# Reshaping a nanobody against TusB

A small alanine on a target helix sits among four side chains of the starting nanobody: a tyrosine, an isoleucine, a threonine and a tryptophan. The target is TusB, a sulfurtransferase complex subunit from Moritella. Every structure and outcome here comes from computation, with no experimental check.

Target sequence: MLHIIKSSPFSKNTFIDSLAYLNDGDAVIFIQDAVVITASQHKYAKILQDLTSQISIYTLSEDLKARGLKCILGKQVSYSEFVNLTTVHLQTQTWN

Starting nanobody: EVQLVESGGGLVQPGGSLTLSCAASGSISSVLLMAWYRQAPGKKRELVAGIFSTGIIEYADSVKGRFTISRDNAKNSVYLQMNSLRAEDTAVYYCAVILYKGRYRTHWGQGTLVTVSS

Folding the sequences together gives this model.
Amino acid sequence: MLHIIKSSPFSKNTFIDSLAYLNDGDAVIFIQDAVVITASQHKYAKILQDLTSQISIYTLSEDLKARGLKCILGKQVSYSEFVNLTTVHLQTQTWN
Amino acid sequence: EVQLVESGGGLVQPGGSLTLSCAASGSISSVLLMAWYRQAPGKKRELVAGIFSTGIIEYADSVKGRFTISRDNAKNSVYLQMNSLRAEDTAVYYCAVILYKGRYRTHWGQGTLVTVSS
């Protein structure tokens, strides 16, 4: 399953809430304001690092650029690569 | 294997208090998160409170200031102290433990019902 996270973990608990619903073989992509979690050292940084060993973690390049952010954790993907991720996973779940 | 048993649910009046307990059997090694979720009738199961292995504690906005999560590593247990209960807190409460090393897996309890009604 591809999990799509749209909100910053600093404004909403949606990413934290999603953690219980991840399984092996799932992927997470951060888009919109959620890209901030991949772009800075913050209280969740170690948790995110620990997750990358078990869960595929992606962040949308266009949304990073729009916010002047650089990816420091996870894998940057383009919009076209994001569309491809939605086709290779059988199901998607959006977290607003 | 980790097995989770919740207890402490029941019927309580608005403004009342309850303490939920969750006992895990086995070792709680490689824990990412110990958490409480709840599911009200007709709603999605939602996060109430969680404790990360890093010591970070998070609460849903709707429960901040009223609920307190804690853990006792010696007993492999997590607790939810619920104060100033409201009708909106009526739900089945589920304990969750997320293990991440080797295999990413969430273990769920069977749930304990909390009813807040006069």

Numbering runs sequentially along each chain, without an antibody scheme. Target residues are always identified as such, and all others belong to the nanobody, whose binding loops are CDR1, CDR2 and CDR3. Each trial is compared with the template, the best design so far, and its edits carry forward only if they improve on it.

Trial 1. Problem: Glu58 forms a salt bridge with target Lys43, while Tyr104 hydrogen-bonds to the backbone of target Leu19. What does E58H/Y104L do? Solution: Predicted stability is about unchanged, so the template stays. Both bonds go, but His58 hydrogen-bonds to target Asn13 and Leu104 still rests against target Leu22 and Leu51. Gains and losses may cancel.

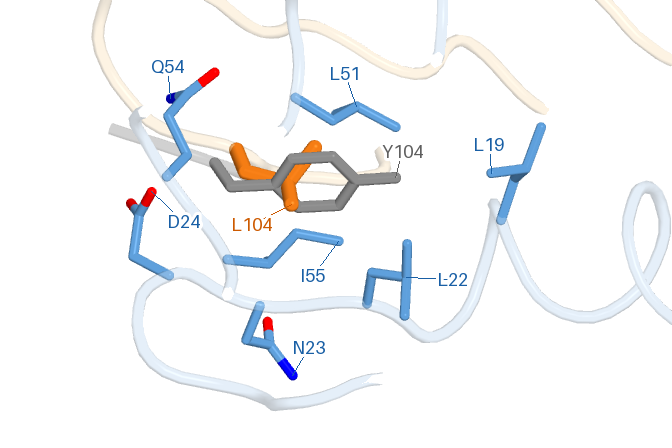
Y104L near target Leu19, Leu22 and Leu51, with the old side chain gray, the new one orange and target residues blue. Dashes in these pictures mark polar contacts in a single prediction; a bond that most other predictions lack is treated as absent in the text.

Trial 2. Problem: Phe52 touches target Ile16, Leu19 and Ile47, Tyr100 hydrogen-bonds to target Asp50, and Tyr104 to target Leu19. How does F52L/Y100T/Y104L fare? Solution: It is predicted to destabilize the complex. Both leucines find nonpolar partners, and the Thr100 backbone bonds to target Gln54, perhaps too little to replace the lost tyrosine bonds.

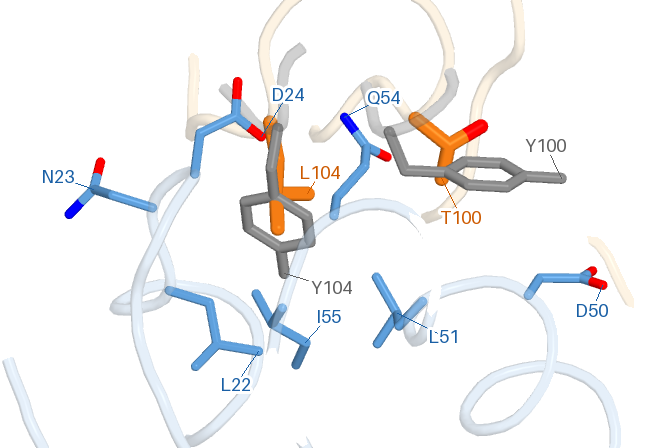
Y104L and Y100T beside target Asp50, Leu51 and Gln54.

Trial 3. Problem: Leu33 grazes target Leu19, Gly102 grazes target Gln54, and Arg103 pairs with the negative charge of target Asp24. What follows from L33V/G102Y/R103I? Solution: The prediction is a less stable complex. Val33 meets target Ile16, Tyr102 adds little, and Ile103 lies against target Leu19, Leu51 and Ile55. The lost salt bridge may outweigh this new packing.

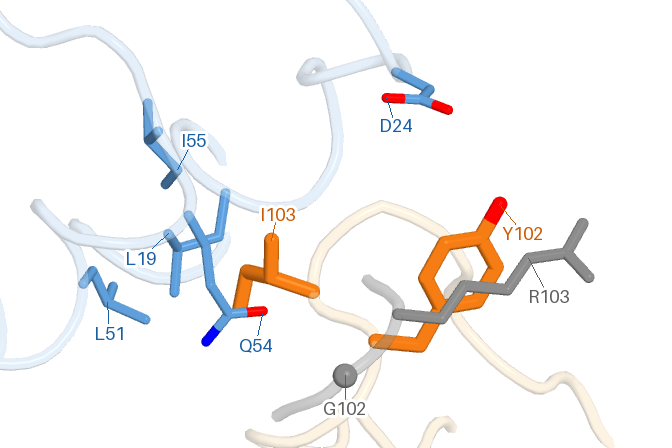
R103I and G102Y near target Asp24, Leu51 and Gln54, with the old binder laid onto the new pose.

Trial 4. Problem: Tyr100 and Tyr104 hydrogen-bond to target Asp50 and Leu19, respectively. What happens with Y100T/Y104L alone? Solution: The pair is predicted to destabilize the complex. Thr100 makes a backbone bond to target Gln54, and Leu104 touches target Leu22 and Leu51. These two edits suffice for a loss without F52L, probably because neither replaces its tyrosine's side-chain bond.

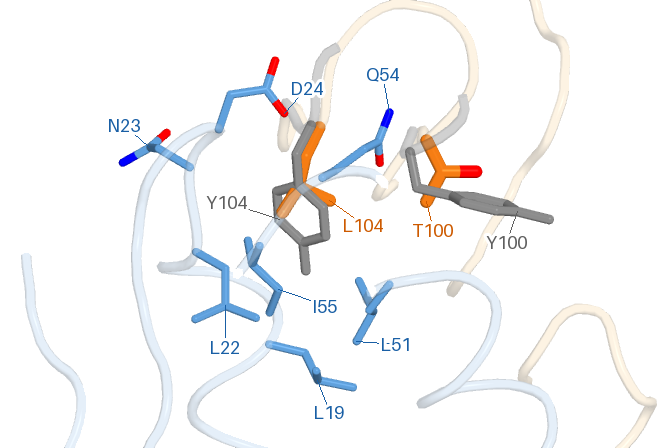
Y104L and Y100T with target Leu19, Leu22 and Gln54.

Trial 5. Problem: Leu32 lightly brushes target Ile47 and Leu51, and Ile98 rests on target Leu19 and Ala20. What is the effect of L32Q/I98L? Solution: Strong destabilization is predicted. Leu98 keeps the same partners, Gln32 only skims target Asp50, and Arg103 loses its salt bridge. A polar glutamine may suit these nonpolar surroundings poorly, though the contacts hardly explain so large a loss.

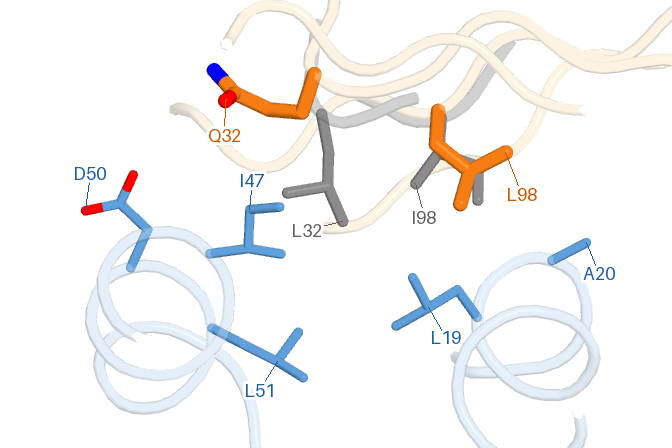
I98L and L32Q near target Leu19, Ala20 and Ile47.

Trial 6. Problem: Tyr100 lies against target Asp50, and Tyr104 against target Leu22, Leu51 and Ile55. How does Y100G/Y104L compare? Solution: The complex is predicted to be destabilized. Leu104 retains much of the packing, but Gly100 offers only a backbone bond to target Gln54, and the Arg103 salt bridge disappears. As with threonine, losing the contact with target Asp50 is a plausible cost.

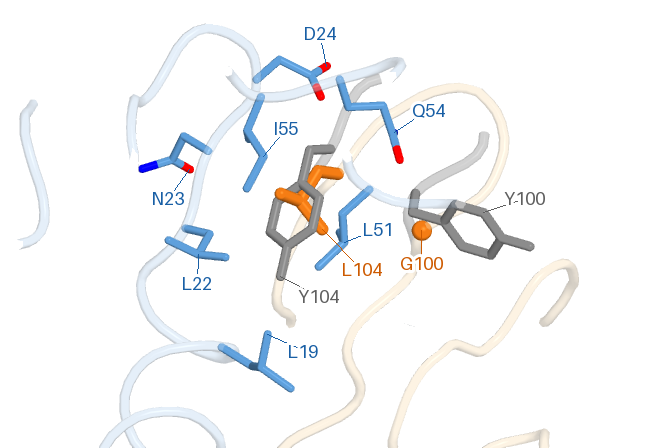
Y104L and Y100G beside target Leu22, Leu51 and Gln54.

Trial 7. Problem: Leu32 grazes target Ile47, Ile98 touches target Leu19 and Ala20, and Thr106 hydrogen-bonds to that alanine's backbone. What comes of L32P/I98A/T106I? Solution: It is predicted to destabilize the complex greatly. No reliable bound arrangement emerges, so the new contacts are unknown. Proline could distort CDR1, alanine could leave a gap, and isoleucine lacks threonine's hydroxyl.

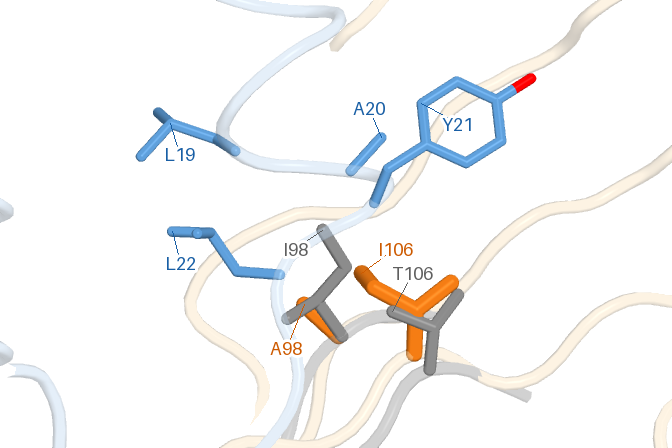
T106I and I98A with target Leu19, Ala20 and Tyr21.

Trial 8. Problem: Leu33 and Gly102 scarcely reach the target, whereas Thr106 sits on target Ala20. What does L33F/G102L/T106R bring? Solution: A large loss of stability is predicted. The nanobody shifts, with Phe33 on target Ile16, the Leu102 backbone bonded to target Asp24, and Arg106 paired with target Asp17. Tyr37 loses contact with target Ala20, suggesting that the added bulk disrupts the original fit.

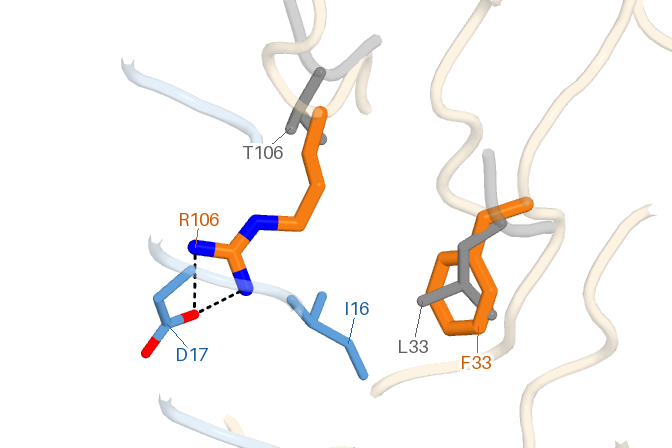
T106R and L33F near target Ile16 and Asp17, with the old binder laid onto the new pose.

Trial 9. Problem: In CDR2, Thr54 touches target Lys46 and Ile56 touches target Lys43. How does the complex respond to T54M/I56M? Solution: It is predicted to be strongly destabilized. Met56 meets target Lys43 and Tyr44, but Met54 finds no lasting partner. Farther away, Tyr104 loses its bond to target Leu19, so the longer side chains may disturb how the whole nanobody sits.

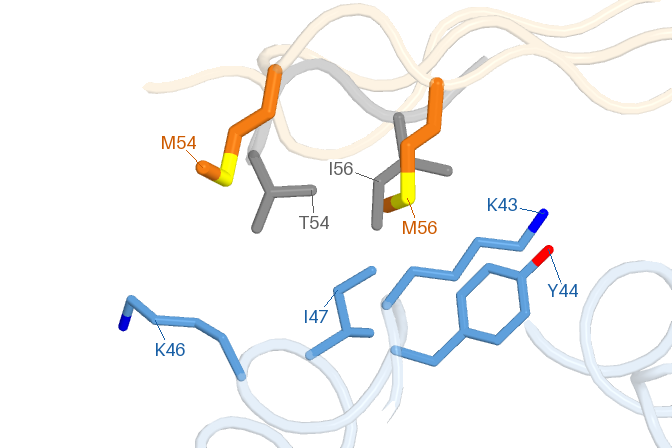
I56M and T54M beside target Lys43, Tyr44 and Lys46.

Trial 10. Problem: Phe52 covers target Ile16, Leu19 and Ile47, and Thr106 bonds to target Ala20. Where does F52L/T106Y lead? Solution: The predicted complex is far less stable. Its arrangement is too uncertain to read contacts from. A tyrosine ring may crowd the space that threonine fits, although the two edits cannot be separated here.

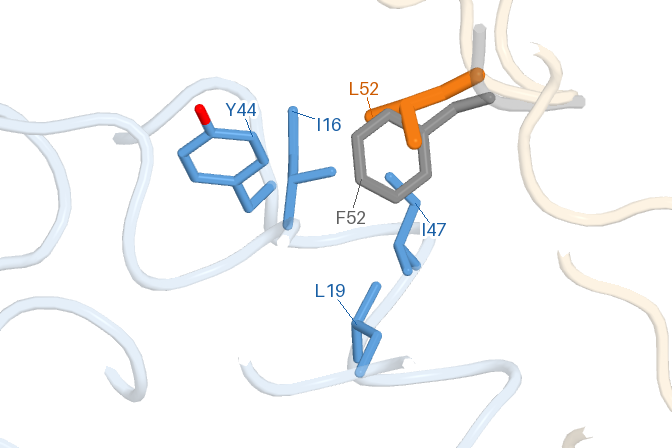
F52L with target Ile16, Leu19, Tyr44 and Ile47.

Trial 11. Problem: Glu58 engages target Lys43 and Tyr44, while Thr106 rests on target Ala20. What about E58Y/T106K? Solution: These edits are predicted to destabilize the complex severely. The nanobody cannot be placed with confidence. Removing a salt bridge and a short hydrogen-bonding side chain together is one possible cause.

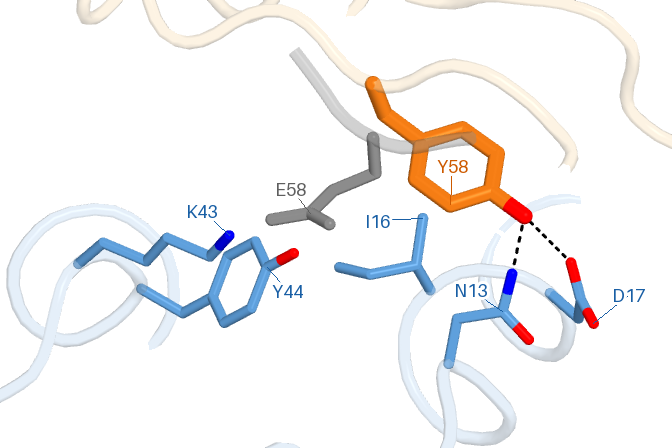
E58Y near target Asn13, Lys43 and Tyr44.

Trial 12. Problem: Tyr100, Tyr104 and Thr106 hydrogen-bond to target Asp50, Leu19 and Ala20, respectively. What does Y100S/Y104H/T106K change? Solution: Predicted stability falls sharply. The nanobody moves, Ser100 and His104 make only glancing contact, and Lys106 touches target Ala20 without bonding to it. CDR3 has probably lost too many anchors at once.

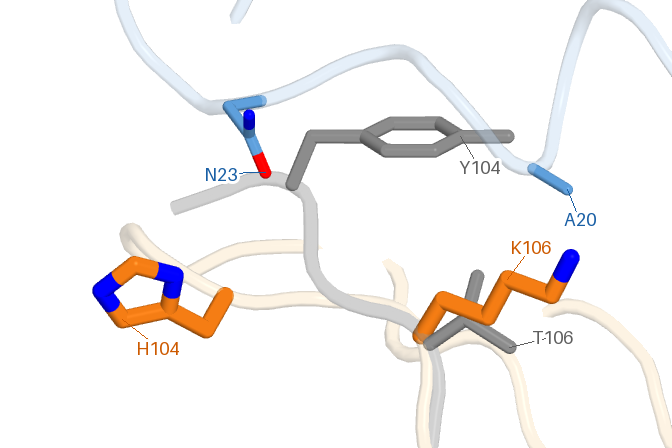
Y104H and T106K near target Ala20 and Asn23, with the old binder laid onto the new pose.

Trial 13. Problem: Thr54 leans on target Lys46, and Ile98 on target Leu19 and Ala20. How does T54N/I98V fare? Solution: It is predicted to stabilize the complex, and both edits enter the template. Asn54 just brushes target Ile47, Val98 keeps target Ala20, and the Lys101 backbone gains a bond to target Gln54. Valine, branched like isoleucine but smaller, may let CDR3 settle, though either edit could be responsible.

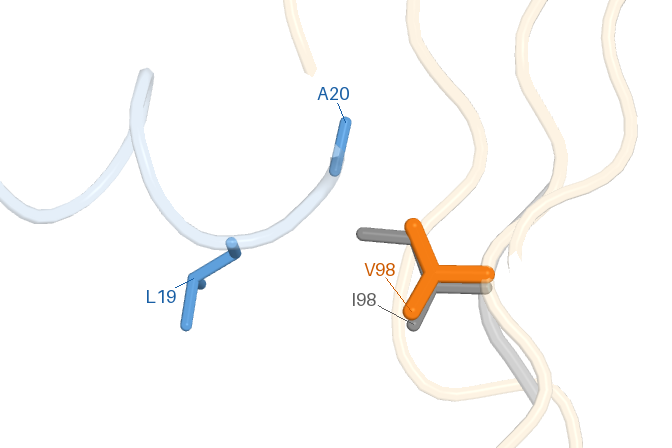
I98V beside target Leu19 and Ala20.

Trial 14. Problem: In this template, Tyr100 touches target Asp50 and Tyr104 still bonds to target Leu19. What does Y100T/Y104L do here? Solution: Destabilization is again predicted. Both new residues make backbone bonds to target Gln54, while Lys101 loses its own. These bonds apparently cannot make up for the tyrosine contacts.

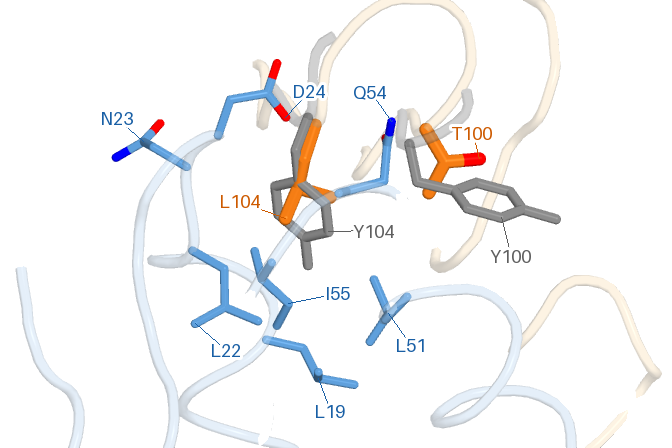
Y104L and Y100T among target Leu19, Leu51 and Gln54.

Trial 15. Problem: Phe52 contacts target Ile16, Leu19 and Ile47, and the Gly102 backbone now bonds to target Gln54. What follows from F52L/G102Y? Solution: The prediction is a more stable complex, which becomes the template. Leu52 fits against target Ile16, Tyr44 and Ile47, and Tyr102 keeps the backbone bond. Leu32 gains packing against target Leu19 and Ile47, which may outweigh the loss of the Glu58 salt bridge. Both edits appeared earlier in losing combinations, so context seems to matter.

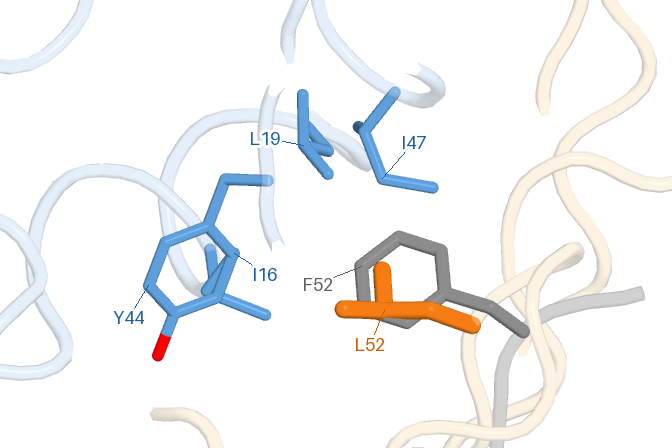
F52L amid target Ile16, Leu19, Tyr44 and Ile47.

Trial 16. Problem: Leu33 skims target Ile16 and Leu19, and Tyr104 bonds to the latter's backbone. What is the effect of L33Q/Y104F? Solution: The pair is predicted to destabilize the complex. Phe104 preserves the ring's packing but lacks the hydroxyl for that bond, and Gln33 makes only faint contact. The cost could come from the missing bond or from placing a polar group beside nonpolar residues.

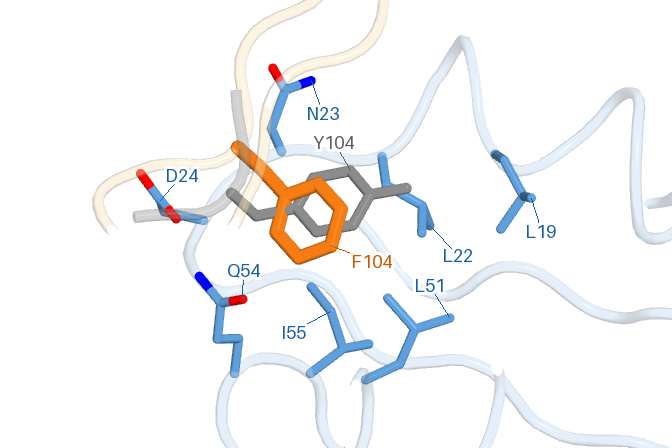
Y104F near target Leu19, Leu22 and Ile55.

Trial 17. Problem: Asn54 now bonds to the backbone of target Lys43, Glu58 to target Tyr44, and Tyr104 to target Leu19. What comes of N54T/E58H/Y104L? Solution: Together they are predicted to stabilize the complex, and all three join the template. The restored Thr54 touches target Ile47, His58 hydrogen-bonds to both target Asn13 and Tyr44, and Leu104 lies against target Leu22, Asp24 and Leu51. His58 lacked the second bond in trial 1, which may help explain the different outcome, though no edit is isolated.

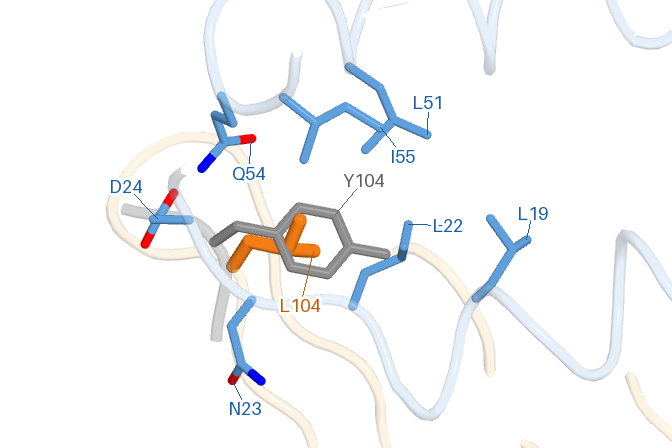
Y104L with target Leu22, Asp24 and Leu51.

Trial 18. Problem: His58 bridges target Asn13 and Tyr44, Val98 touches target Ala20, and Tyr100 bonds to target Asp50. How does H58E/V98I/Y100G compare? Solution: Strong destabilization is predicted, and the template stays. Glu58 regains its salt bridge with target Lys43 and Ile98 still meets target Ala20, but Gly100 hardly reaches the target. Giving up the side-chain bonds to target Asn13 and Asp50 probably contributes.

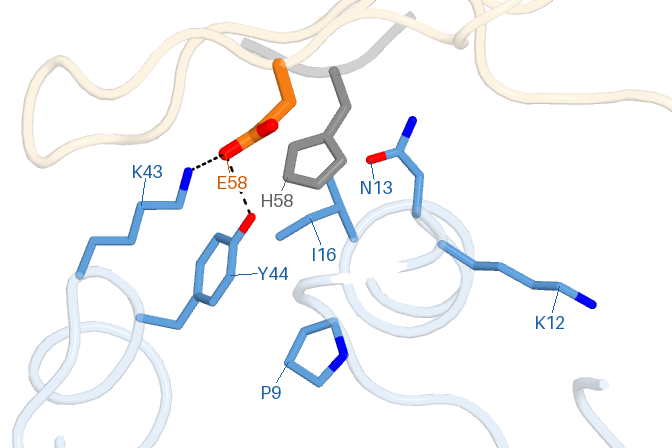
H58E near target Asn13, Lys43 and Tyr44.

The best design is the template from trial 17, which carries F52L/E58H/I98V/G102Y/Y104L, with position 54 back to threonine. Its interface is modelled with confidence, and the complex is predicted to be far more stable than the starting one.

Final nanobody: EVQLVESGGGLVQPGGSLTLSCAASGSISSVLLMAWYRQAPGKKRELVAGILSTGIIHYADSVKGRFTISRDNAKNSVYLQMNSLRAEDTAVYYCAVVLYKYRLRTHWGQGTLVTVSS

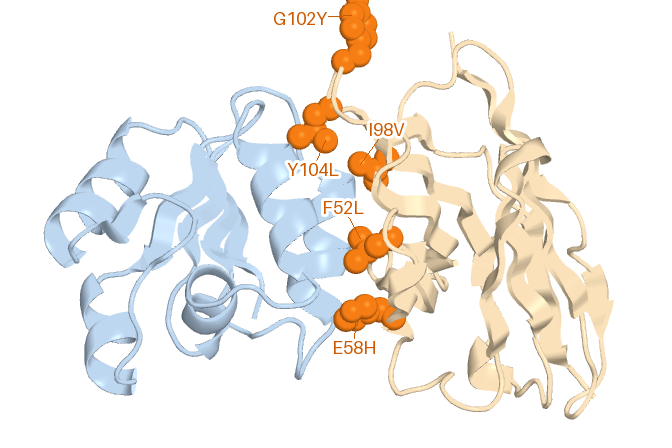
The final complex, with the target pale blue, the binder pale orange and side chains that differ from the start as orange spheres.

The predictions favor a binder that fits closely around target Ala20, using compact Val98 and Thr106 alongside the framework aromatics Tyr37 and Trp108, which were never edited. Nonpolar residues at 32, 33 and 52, all leucines in the best design, cover target Ile16, Leu19 and Ile47. On one side, His58 hydrogen-bonds to target Asn13 and Tyr44. On the other, Tyr100 reaches target Asp50, while position 104 needs a side chain that packs against target Leu22 and Leu51, where leucine can serve as well as tyrosine in a suitable combination.

The predictions disfavor small replacements for Tyr100, larger ones for Thr106, glutamine at 32 or 33, and paired methionines at 54 and 56. Every design with one of these features fares worse, although none was tried as a single edit. A new salt bridge is no guarantee either: the designs that gain one while losing established contacts are all predicted to be less stable.